An antibody Fv against a Bacillota epimerase-like protein

A methionine sits among the serines of a short helix on our target, a nucleoside-diphosphate-sugar epimerases-like protein from Bacillota. The sequence used here may be just one domain of it.

Target sequence: MLLIIGITGHSGRYFLQELIKNKYEENIRCIVRETSDTSMLDSSGLKIEKVVGDIREKKFIDRCMKGVDIVVHIVNIRYTLQIIKTSH

Starting Fv: VH: DVHLQESGPGLVKPSQSLSLTCYVTGYSITSPGLWTWIRQFPGNKLEWMGYISFYGITRYNPSLKNRISITRDTSKNQFFLKLNSVTAEDTASYYCAATIYGPNIVKDYWGQGTTLTVSS VL: QIVLTQSPAIMSASPGEKVTLTCSASSTLSTEYLYWYQQKPGSSPKLWIYSTSKLASGVPARFSGSGSGTSYSLTISSLEAEDGASYFCHQHSSSSQTFGGGTKLEIK

The two are predicted to dock like this:
Amino acid sequence: MLLIIGITGHSGRYFLQELIKNKYEENIRCIVRETSDTSMLDSSGLKIEKVVGDIREKKFIDRCMKGVDIVVHIVNIRYTLQIIKTSH
Amino acid sequence: DVHLQESGPGLVKPSQSLSLTCYVTGYSITSPGLWTWIRQFPGNKLEWMGYISFYGITRYNPSLKNRISITRDTSKNQFFLKLNSVTAEDTASYYCAATIYGPNIVKDYWGQGTTLTVSS
Amino acid sequence: QIVLTQSPAIMSASPGEKVTLTCSASSTLSTEYLYWYQQKPGSSPKLWIYSTSKLASGVPARFSGSGSGTSYSLTISSLEAEDGASYFCHQHSSSSQTFGGGTKLEIK
């Protein structure tokens, strides 16, 4: 499973477009803010699970990491990907 | 105002293919949304059949896998259902529907449905 | 495939009563994707509640939704005559979707 942080931000839109263009078939968990506009994400047809919460809260992040193989953290100011591969 | 209307043959013989058209007005099928087929059997049970996204990505009910195809014609603002190798168990009312997402809101539009009978 | 179970299939209640309809899932759902539909005879289903607890446009405030994990409910705080309908729960995931068998709510 792919976990994405920052998908609804400015740089996140380009990453979403690439996932859609390539018809990405793996499960995706997206951490979103309650105030985020997720309409493009919801309409994409990708295998998305949206999760609302605070990434600073350890218990929330621990729940989000369940079943995750790859973490992509997208930073809004610059297009920067932090890819964290998890292992068992 | 978004409007959906189903159209199809009403009657299909066993082993043939069922083909339905959804005519959409008031919203482009290439604008954000999910374009869905649902059927309702005698006895009122609902079954999600699948959708096509506004980018053309399809998702199908696994129970219909290998029999179902959902396609679209964006120039006509229409999307289609094809179900192969039908049996009497495919007799149902067929609906097309749109799910349109906005900020903090989900809007849902259904056609009136069309009854399709599979009979010898 | 996630199975959604709604029991009982038929429920009767009088105007003014509090009514709770239940939906049980065979596995844990994200609360974001648990929807409820209302259907009256001769009409297509209408989205009633989305994301477990959010009311669709035009739905009266007497309706509410709650739940998490495998257990979800739709509550009508004070039943009105127009609330007689069939109610279906629905898991609205982006990969595969399922409906519950429905509960028909009859007004006495």
């Amino acid at each position: 499973m792919l976990l994405i942080i920052g998908i609804t931000g400015h740089s996140g839109r380009y990453f979403l477009q690439e996932l859609i263009k390539n018809k990405y078939e793996e499960n995706i968990r997206c951490i979103v803010r309650e105030t985020s506009d997720t309409s493009m994400l919801d309409s994409s047809g990708l295998k998305i699970e949206k999760v609302v919460g605070d990434i600073r809260e350890k218990k929330f992040i621990d729940r989000c990491m369940k079943g995750v193989d790859i973490v992509v953290h997208i930073v809004n100011i610059r297009y920067t990907l932090q890819i964290i591969k998890t292992s068992h | 105002d978004v409007h959906l209307q189903e159209s199809g043959p009403g009657l299909v013989k066993p082993s043939q293919s069922l083909s339905l058209t959804c005519y959409v007005t008031g919203y482009s099928i290439t604008s954000p949304g999910l374009w869905t087929w649902i059927r309702q059997f005698p006895g009122n049970k609902l079954e999600w059949m699948g959708y096509i996204s506004f980018y053309g990505i399809t998702r199908y009910n696994p129970s219909l896998k290998n029999r179902i195809s959902i396609t679209r014609d964006t120039s006509k603002n229409q999307f289609f259902l094809k179900l192969n190798s039908v049996t009497a168990e495919d007799t149902a009312s067929y609906y097309c529907a749109a799910t349109i997402y906005g900020p903090n809101i989900v809007k849902d539009y259904w056609g009136q449905g069309t009854t399709l009978t599979v009979s010898s | 495939q996630i199975v959604l179970t709604q029991s009982p299939a038929i429920m009767s209640a009088s105007p003014g009563e509090k009514v709770t309809l239940t939906c049980s899932a065979s596995s844990t759902l994200s609360t974001e994707y648990l929807y409820w539909y209302q259907q009256k005879p001769g009409s297509s289903p209408k989205l009633w509640i989305y994301s477990t607890s959010k009311l669709a446009s035009g739905v009266p405030a007497r309706f509410s939704g709650s739940g998490s994990g495998t257990s979800y409910s739709l509550t009508i705080s004070s039943l009105e005559a127009e609330d007689g309908a069939s109610y279906f729960c629905h898991q609205h995931s982006s990969s595969s979707q399922t409906f519950g068998g429905g509960t028909k709510l009859e007004i006495k």

Every structure and binding effect below is computed, not measured. Numbering runs sequentially along each chain, with no antibody scheme applied. Residues marked VH or VL belong to the binder, and all others to the target.

That methionine is Met40. VH covers its helix and the neighbouring loops, while VL meets the strand from Ile48 to Val51. Each candidate is compared with the reference, the best design so far.

1. Q: VH Tyr55, in CDR-H2, rests against Ile20. Would Y55F hurt how this binder sticks to the target? A: Yes, it's predicted to hurt badly. The candidate has no reliable binding pose. Only a hydroxyl is removed, and it has no apparent hydrogen bond to the target, so the contacts don't explain the loss.

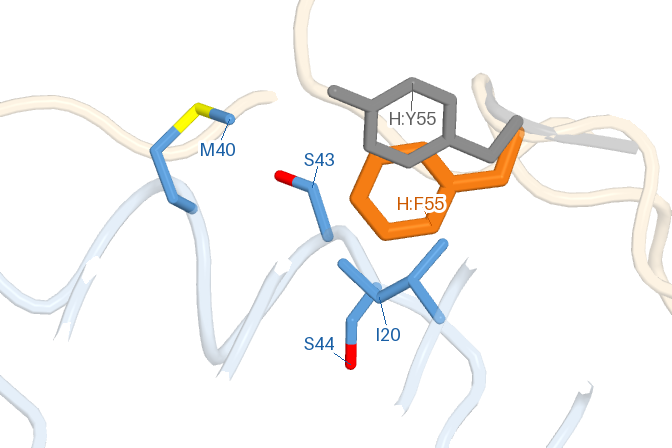
VH Y55F overlaid on the reference pose near Ile20, Met40, Ser43 and Ser44, with the old side chain gray, the new one orange and target residues blue. Only one of the repeated predictions is pictured each time, with dashes for its possible hydrogen bonds; the text counts only contacts that most of the models share.

2. Q: VL Glu32, in CDR-L1, forms a salt bridge with Lys50. Gain, loss or no change from E32F? A: A predicted gain, and this becomes the reference. The ring lies against Val32, Lys50 and Val52, while VH Tyr101 picks up Ser43. Covering the valines and the lysine's carbon chain is probably worth more than an exposed charge pair.

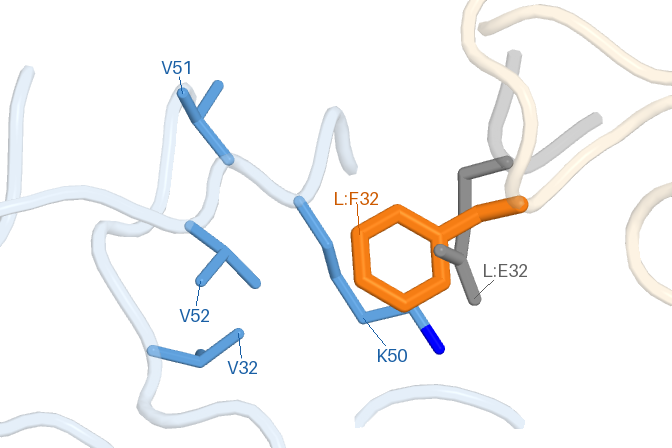
VL E32F beside Val32, Lys50 and Val52.

3. Q: Next door, VL Tyr33 hydrogen-bonds to the backbone of Ile48 and Lys50 and leans on Glu49 and Lys50. Following Y33G, how does the binder compare with the reference? A: It's predicted to bind far worse. No convincing pose remains. Glycine has no side chain, so the likely cause is a lost grip on the strand.

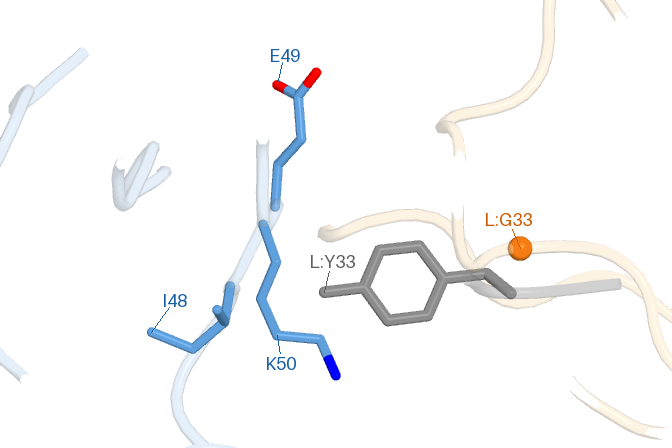
VL Y33G beside Ile48, Glu49 and Lys50.

4. Q: VH Leu34, in CDR-H1, touches Ser43. Any binding penalty from L34R? A: Yes, a large predicted penalty. The model cannot place the binder with confidence. A long, charged arginine may be hard to accommodate so close to the helix.

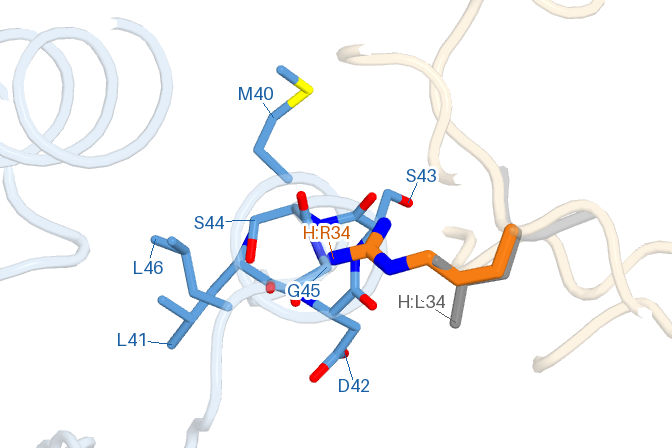
VH L34R overlaid on the reference pose, with the stretch from Met40 to Leu46.

5. Q: VH Tyr51, in CDR-H2, sits against Gly45. Would Y51S hurt binding? A: No, the prediction shows no real effect, and the reference stays. The serine makes no lasting target contact, and VH Leu34 slips off Ser43. Neither lost contact seems to carry much weight.

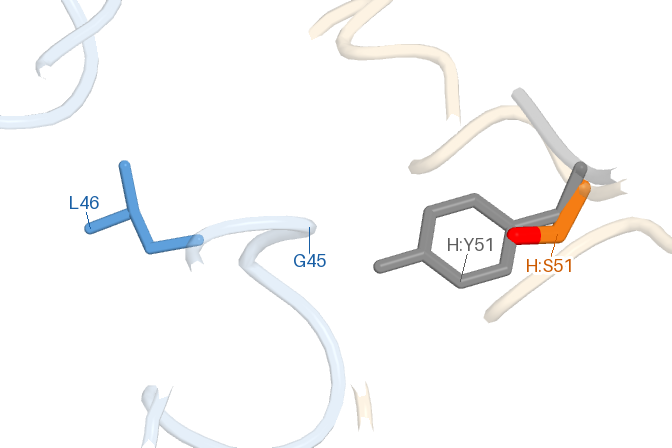
VH Y51S near Gly45 and Leu46.

6. Q: VH Pro32, in CDR-H1, contacts Met40. Gain, loss or no change from P32Y? A: A computed gain, so the mutation is kept. The tyrosine spreads across Ser39, Met40 and Ser43 and hydrogen-bonds to Arg13, and VH Phe54 adds contact with Ser44. A broad ring with a polar tip plausibly suits this partly greasy, partly polar surface.

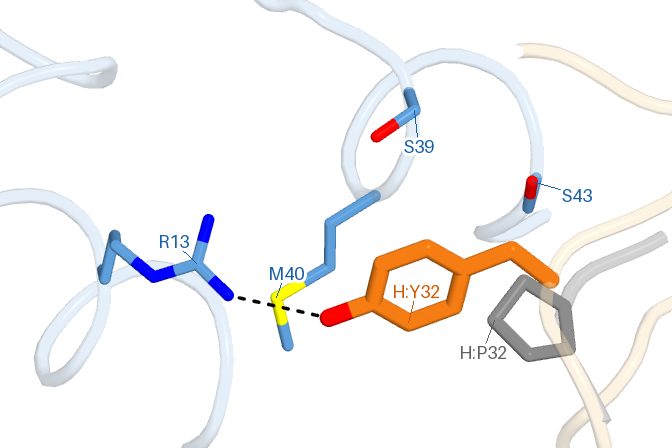
VH P32Y with Arg13, Ser39, Met40 and Ser43.

7. Q: VH Phe54, in CDR-H2, now presses on Ile20, Ser43 and Ser44. Following F54S, how does binding compare? A: It's predicted to be better, making this the new reference. The serine only grazes Ser43, but VH Tyr55 gives up Lys21 and settles onto Met40, Ser43 and Ser44. The adjacent rings may have been competing for space that the tyrosine fills better.

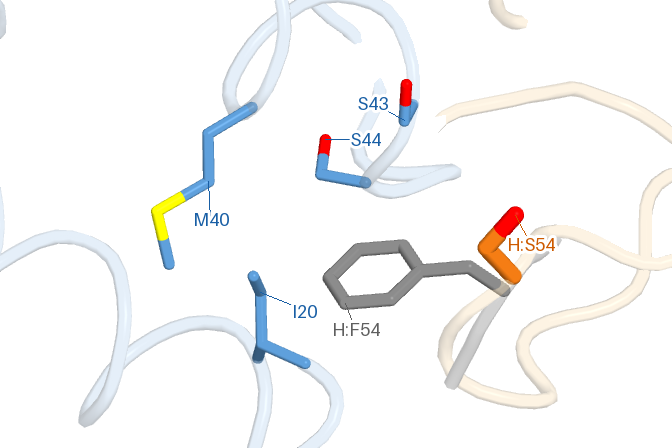
VH F54S near Ile20, Met40, Ser43 and Ser44.

8. Q: VH Pro103, in CDR-H3, lies against Asp37. Any binding penalty from P103N? A: None predicted, and no bonus either, so proline stays. The asparagine just brushes Asp37 and Ser39, and VH Tyr101 loses its backbone hydrogen bond to Ser39. Possibly offsetting this, VH Asn104 and VL Ser30 bond to the backbone of Thr35 and Lys50, respectively, and VL Phe32 regains Val32.

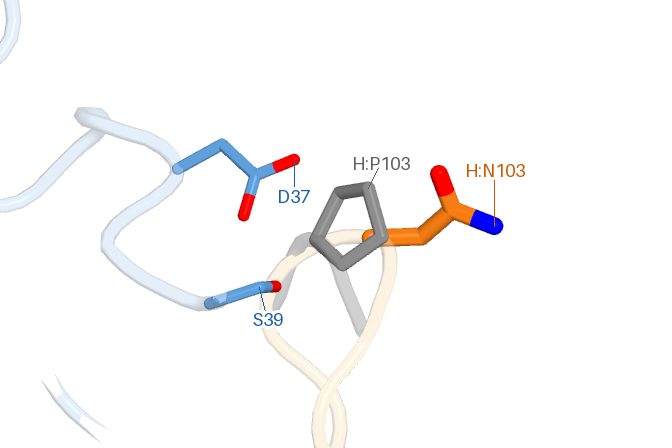
VH P103N beside Asp37 and Ser39.

9. Q: VH Tyr55 now covers Ile20, Met40, Ser43 and Ser44. Would Y55L hurt binding? A: Yes, severely, in the prediction. Leucine reaches only Ile20 and Ser44. VH Gly33 loses its backbone hydrogen bond to Ser43, though VH Ser54 gains a bond to that residue's backbone. Since phenylalanine also fares badly in an earlier design, the position seems to need tyrosine's full reach or polarity.

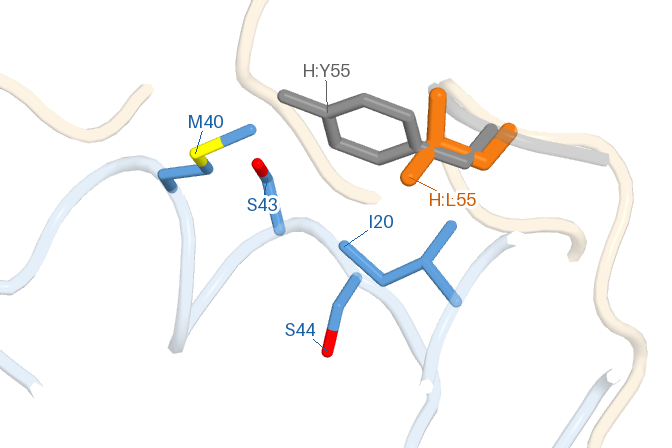
VH Y55L among Ile20, Met40, Ser43 and Ser44.

10. Q: VL Tyr33 still bonds to the backbone of Ile48 and Lys50 and lies along Glu49 and Lys50. Gain, loss or no change from Y33R? A: A large predicted loss. The candidate finds no dependable pose. Arginine could in principle pair with Glu49, but like glycine it probably cannot reproduce tyrosine's fit against the strand.

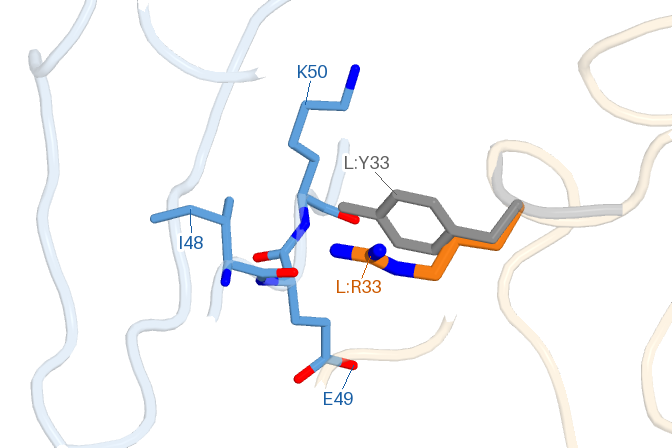
VL Y33R overlaid on the reference pose beside Ile48, Glu49 and Lys50.

11. Q: VL Phe32 currently touches Lys50 and Val52. Following F32I, how does the binder compare? A: It's expected to bind comparably, and phenylalanine stays. Isoleucine keeps only Lys50. VH Ile57 gains Leu46, and VL Ser94 trades its hydrogen bond to the Leu46 backbone for packing against Lys47 and Ile48. Nonpolar bulk, aromatic or not, appears sufficient here.

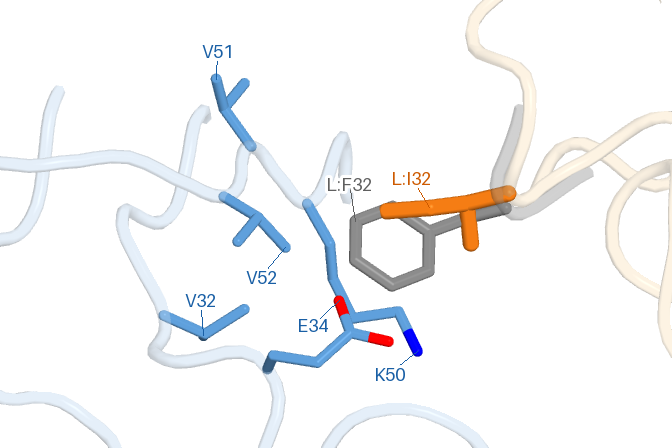
VL F32I near Val32, Lys50 and Val52.

12. Q: VH Gly102, in CDR-H3, hydrogen-bonds to Ser39 through its backbone. Any binding penalty from G102K? A: Neither penalty nor bonus is predicted, so the reference stands. The lysine hardly meets Ser39 and the bond is gone, which suggests it contributes little.

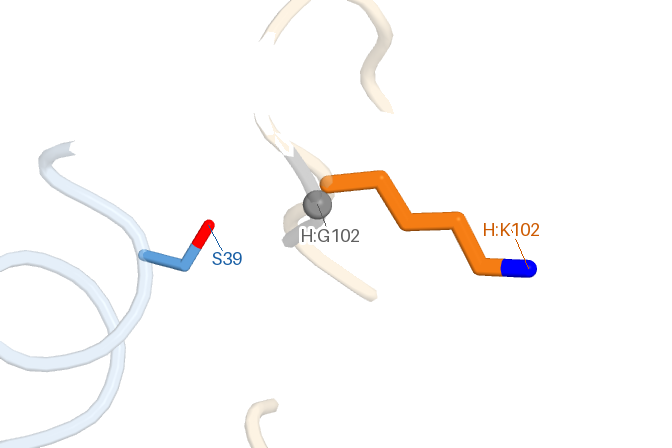
VH G102K beside Ser39.

13. Q: VH Ile57, in CDR-H2, nestles against Ile20, Lys23 and Gly45. Would I57T hurt binding? A: Yes, it's predicted to hurt a great deal. No trustworthy pose emerges. Threonine is also branched but is shorter and polar, probably a poor match for Ile20 and the carbon chain of Lys23.

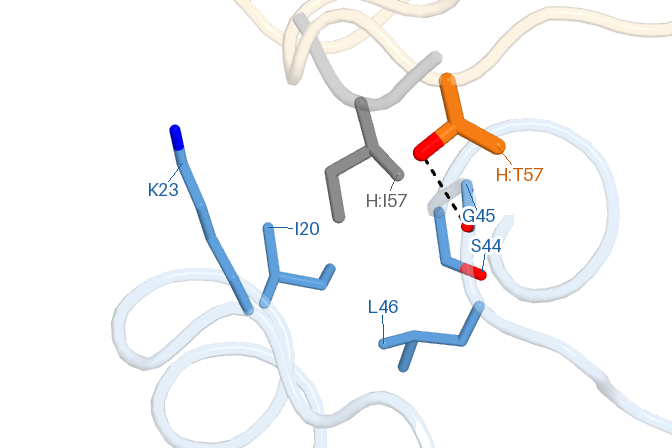
VH I57T near Ile20, Lys23 and Gly45.

14. Q: VH Tyr101, in CDR-H3, lies across Ser39, Asp42 and Ser43, with a backbone hydrogen bond to Ser39. Gain, loss or no change from Y101W? A: A predicted loss. Tryptophan keeps the Ser39 and Asp42 contacts but misses Ser43. VH Pro103 leaves Asp37, and VL Ser94 loses its bonds to the Leu46 and Ile48 backbone, hinting that the larger ring shifts the whole fit.

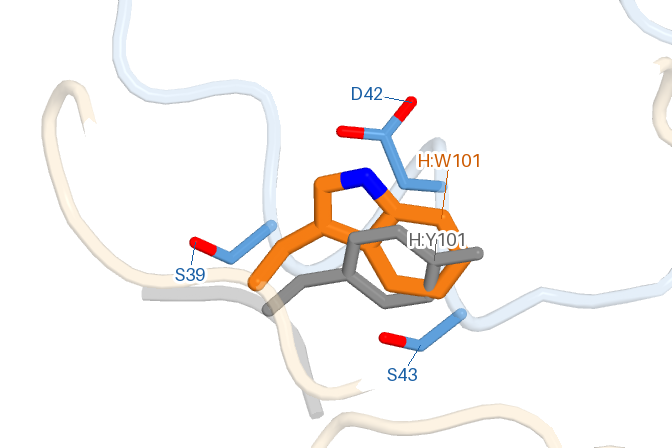
VH Y101W against Ser39, Asp42 and Ser43.

15. Q: The backbone of VH Gly33, in CDR-H1, hydrogen-bonds to Ser43. Following G33L, how does binding compare? A: It's computed to be far worse. Leucine skims Ser43 without that bond, VH Tyr32 loses Ser43, and VH Ile57 loses Lys23. VH Ser54 bonds to the Ser43 backbone and VH Ile100 reaches Ser39 and Asp42, evidently without compensating. The added side chain likely blocks the loop's close approach.

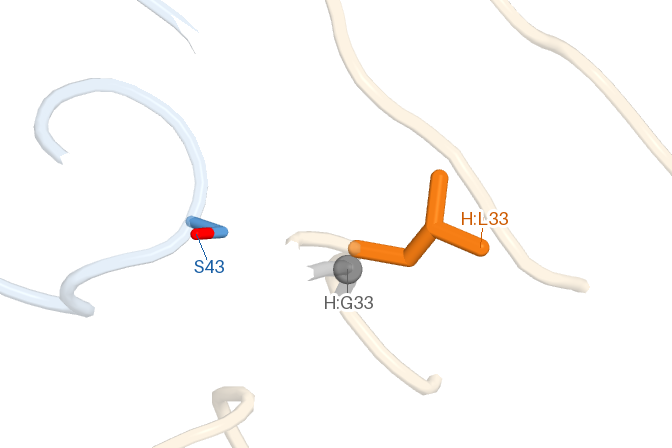
VH G33L beside Ser43.

16. Q: VH Tyr101 spans Ser39, Asp42 and Ser43 in the reference. Any binding penalty from Y101Q? A: Yes, a predicted penalty. Glutamine preserves the backbone bond to Ser39 but packs only against Asp42. A slim, flexible side chain probably covers the helix less well than tyrosine's flat ring.

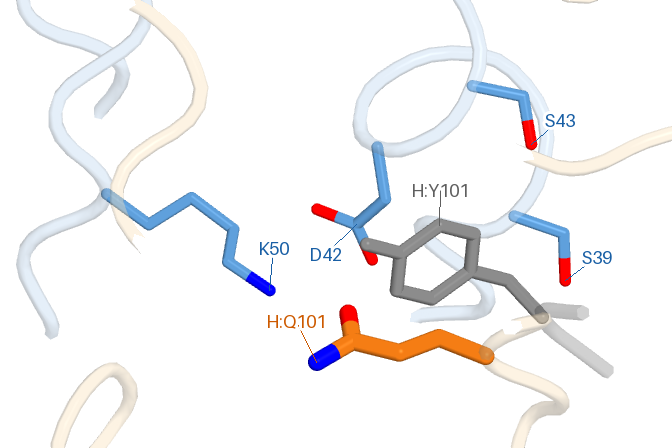
VH Y101Q near Ser39, Asp42, Ser43 and Lys50.

17. Q: VH Arg59, in CDR-H2, forms a salt bridge with Glu25, hydrogen-bonds to the Gly45 backbone and lies against the similarly charged Lys47. Would R59Y hurt binding? A: Yes, the predicted damage is large. Tyrosine retains only the Lys47 contact, and VH Gly33 loses its bond to Ser43. Arginine's polar links apparently outweigh any repulsion from the lysine.

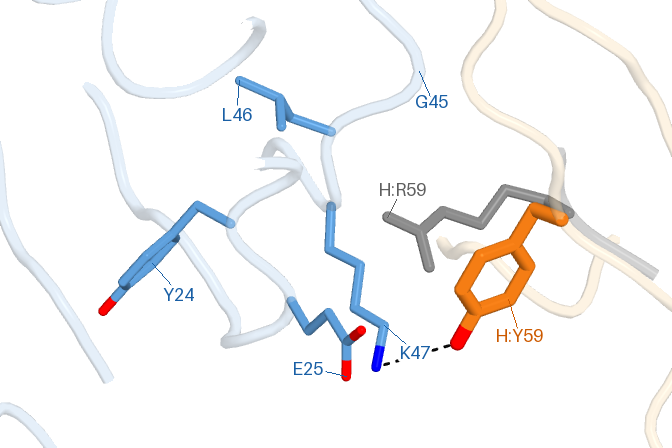
VH R59Y near Glu25, Gly45 and Lys47.

18. Q: VH Tyr101 meets Ser39 with its backbone and rests on Ser39, Asp42 and Ser43. Gain, loss or no change from Y101G? A: A loss, by prediction. The backbone bond survives, but all the packing goes. Tryptophan, glutamine and glycine each keep that bond and miss Ser43, so tyrosine's advantage probably lies in how its side chain fits the helix.

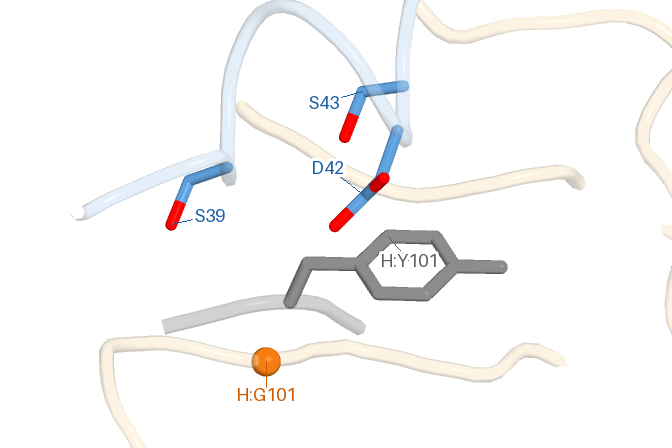
VH Y101G beside Ser39, Asp42 and Ser43.

The best design overall is candidate 7, carrying VL E32F + VH P32Y + VH F54S. It is predicted to bind far better than the starting Fv, with a confidently modelled interface. The VH Tyr32 bond to Arg13 is absent from the final model, making packing the safer explanation for that gain.

Final Fv: VH: DVHLQESGPGLVKPSQSLSLTCYVTGYSITSYGLWTWIRQFPGNKLEWMGYISSYGITRYNPSLKNRISITRDTSKNQFFLKLNSVTAEDTASYYCAATIYGPNIVKDYWGQGTTLTVSS VL: QIVLTQSPAIMSASPGEKVTLTCSASSTLSTFYLYWYQQKPGSSPKLWIYSTSKLASGVPARFSGSGSGTSYSLTISSLEAEDGASYFCHQHSSSSQTFGGGTKLEIK

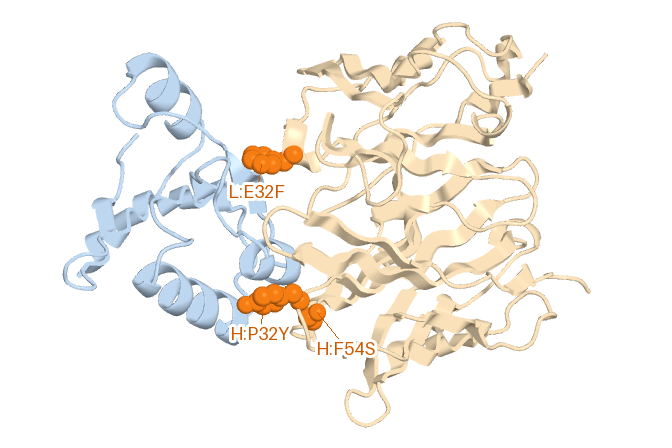
The final complex, with the target pale blue, the binder pale orange and the side chains that differ from the start as orange spheres.

So what does this target want? Along the helix from Ser39 to Ser44, the predictions favor tyrosines at VH 32, 55 and 101, with a small residue at VH 54 to leave room. They also favor glycine at VH 33 for a close backbone approach to Ser43, nonpolar isoleucine at VH 57 against Ile20, and arginine at VH 59 for Glu25 and Gly45. On the strand, they favor tyrosine at VL 33 to hold the backbone and a hydrophobic side chain at VL 32 over Lys50.

VH 51, 102 and 103 each tolerate the one replacement tried. The changes to avoid, going by the predictions, are bulk at VH 33, arginine at VH 34, a smaller polar residue at VH 57, and replacing VH Arg59, VH Tyr55, VH Tyr101 or VL Tyr33, even where the substitute looks conservative.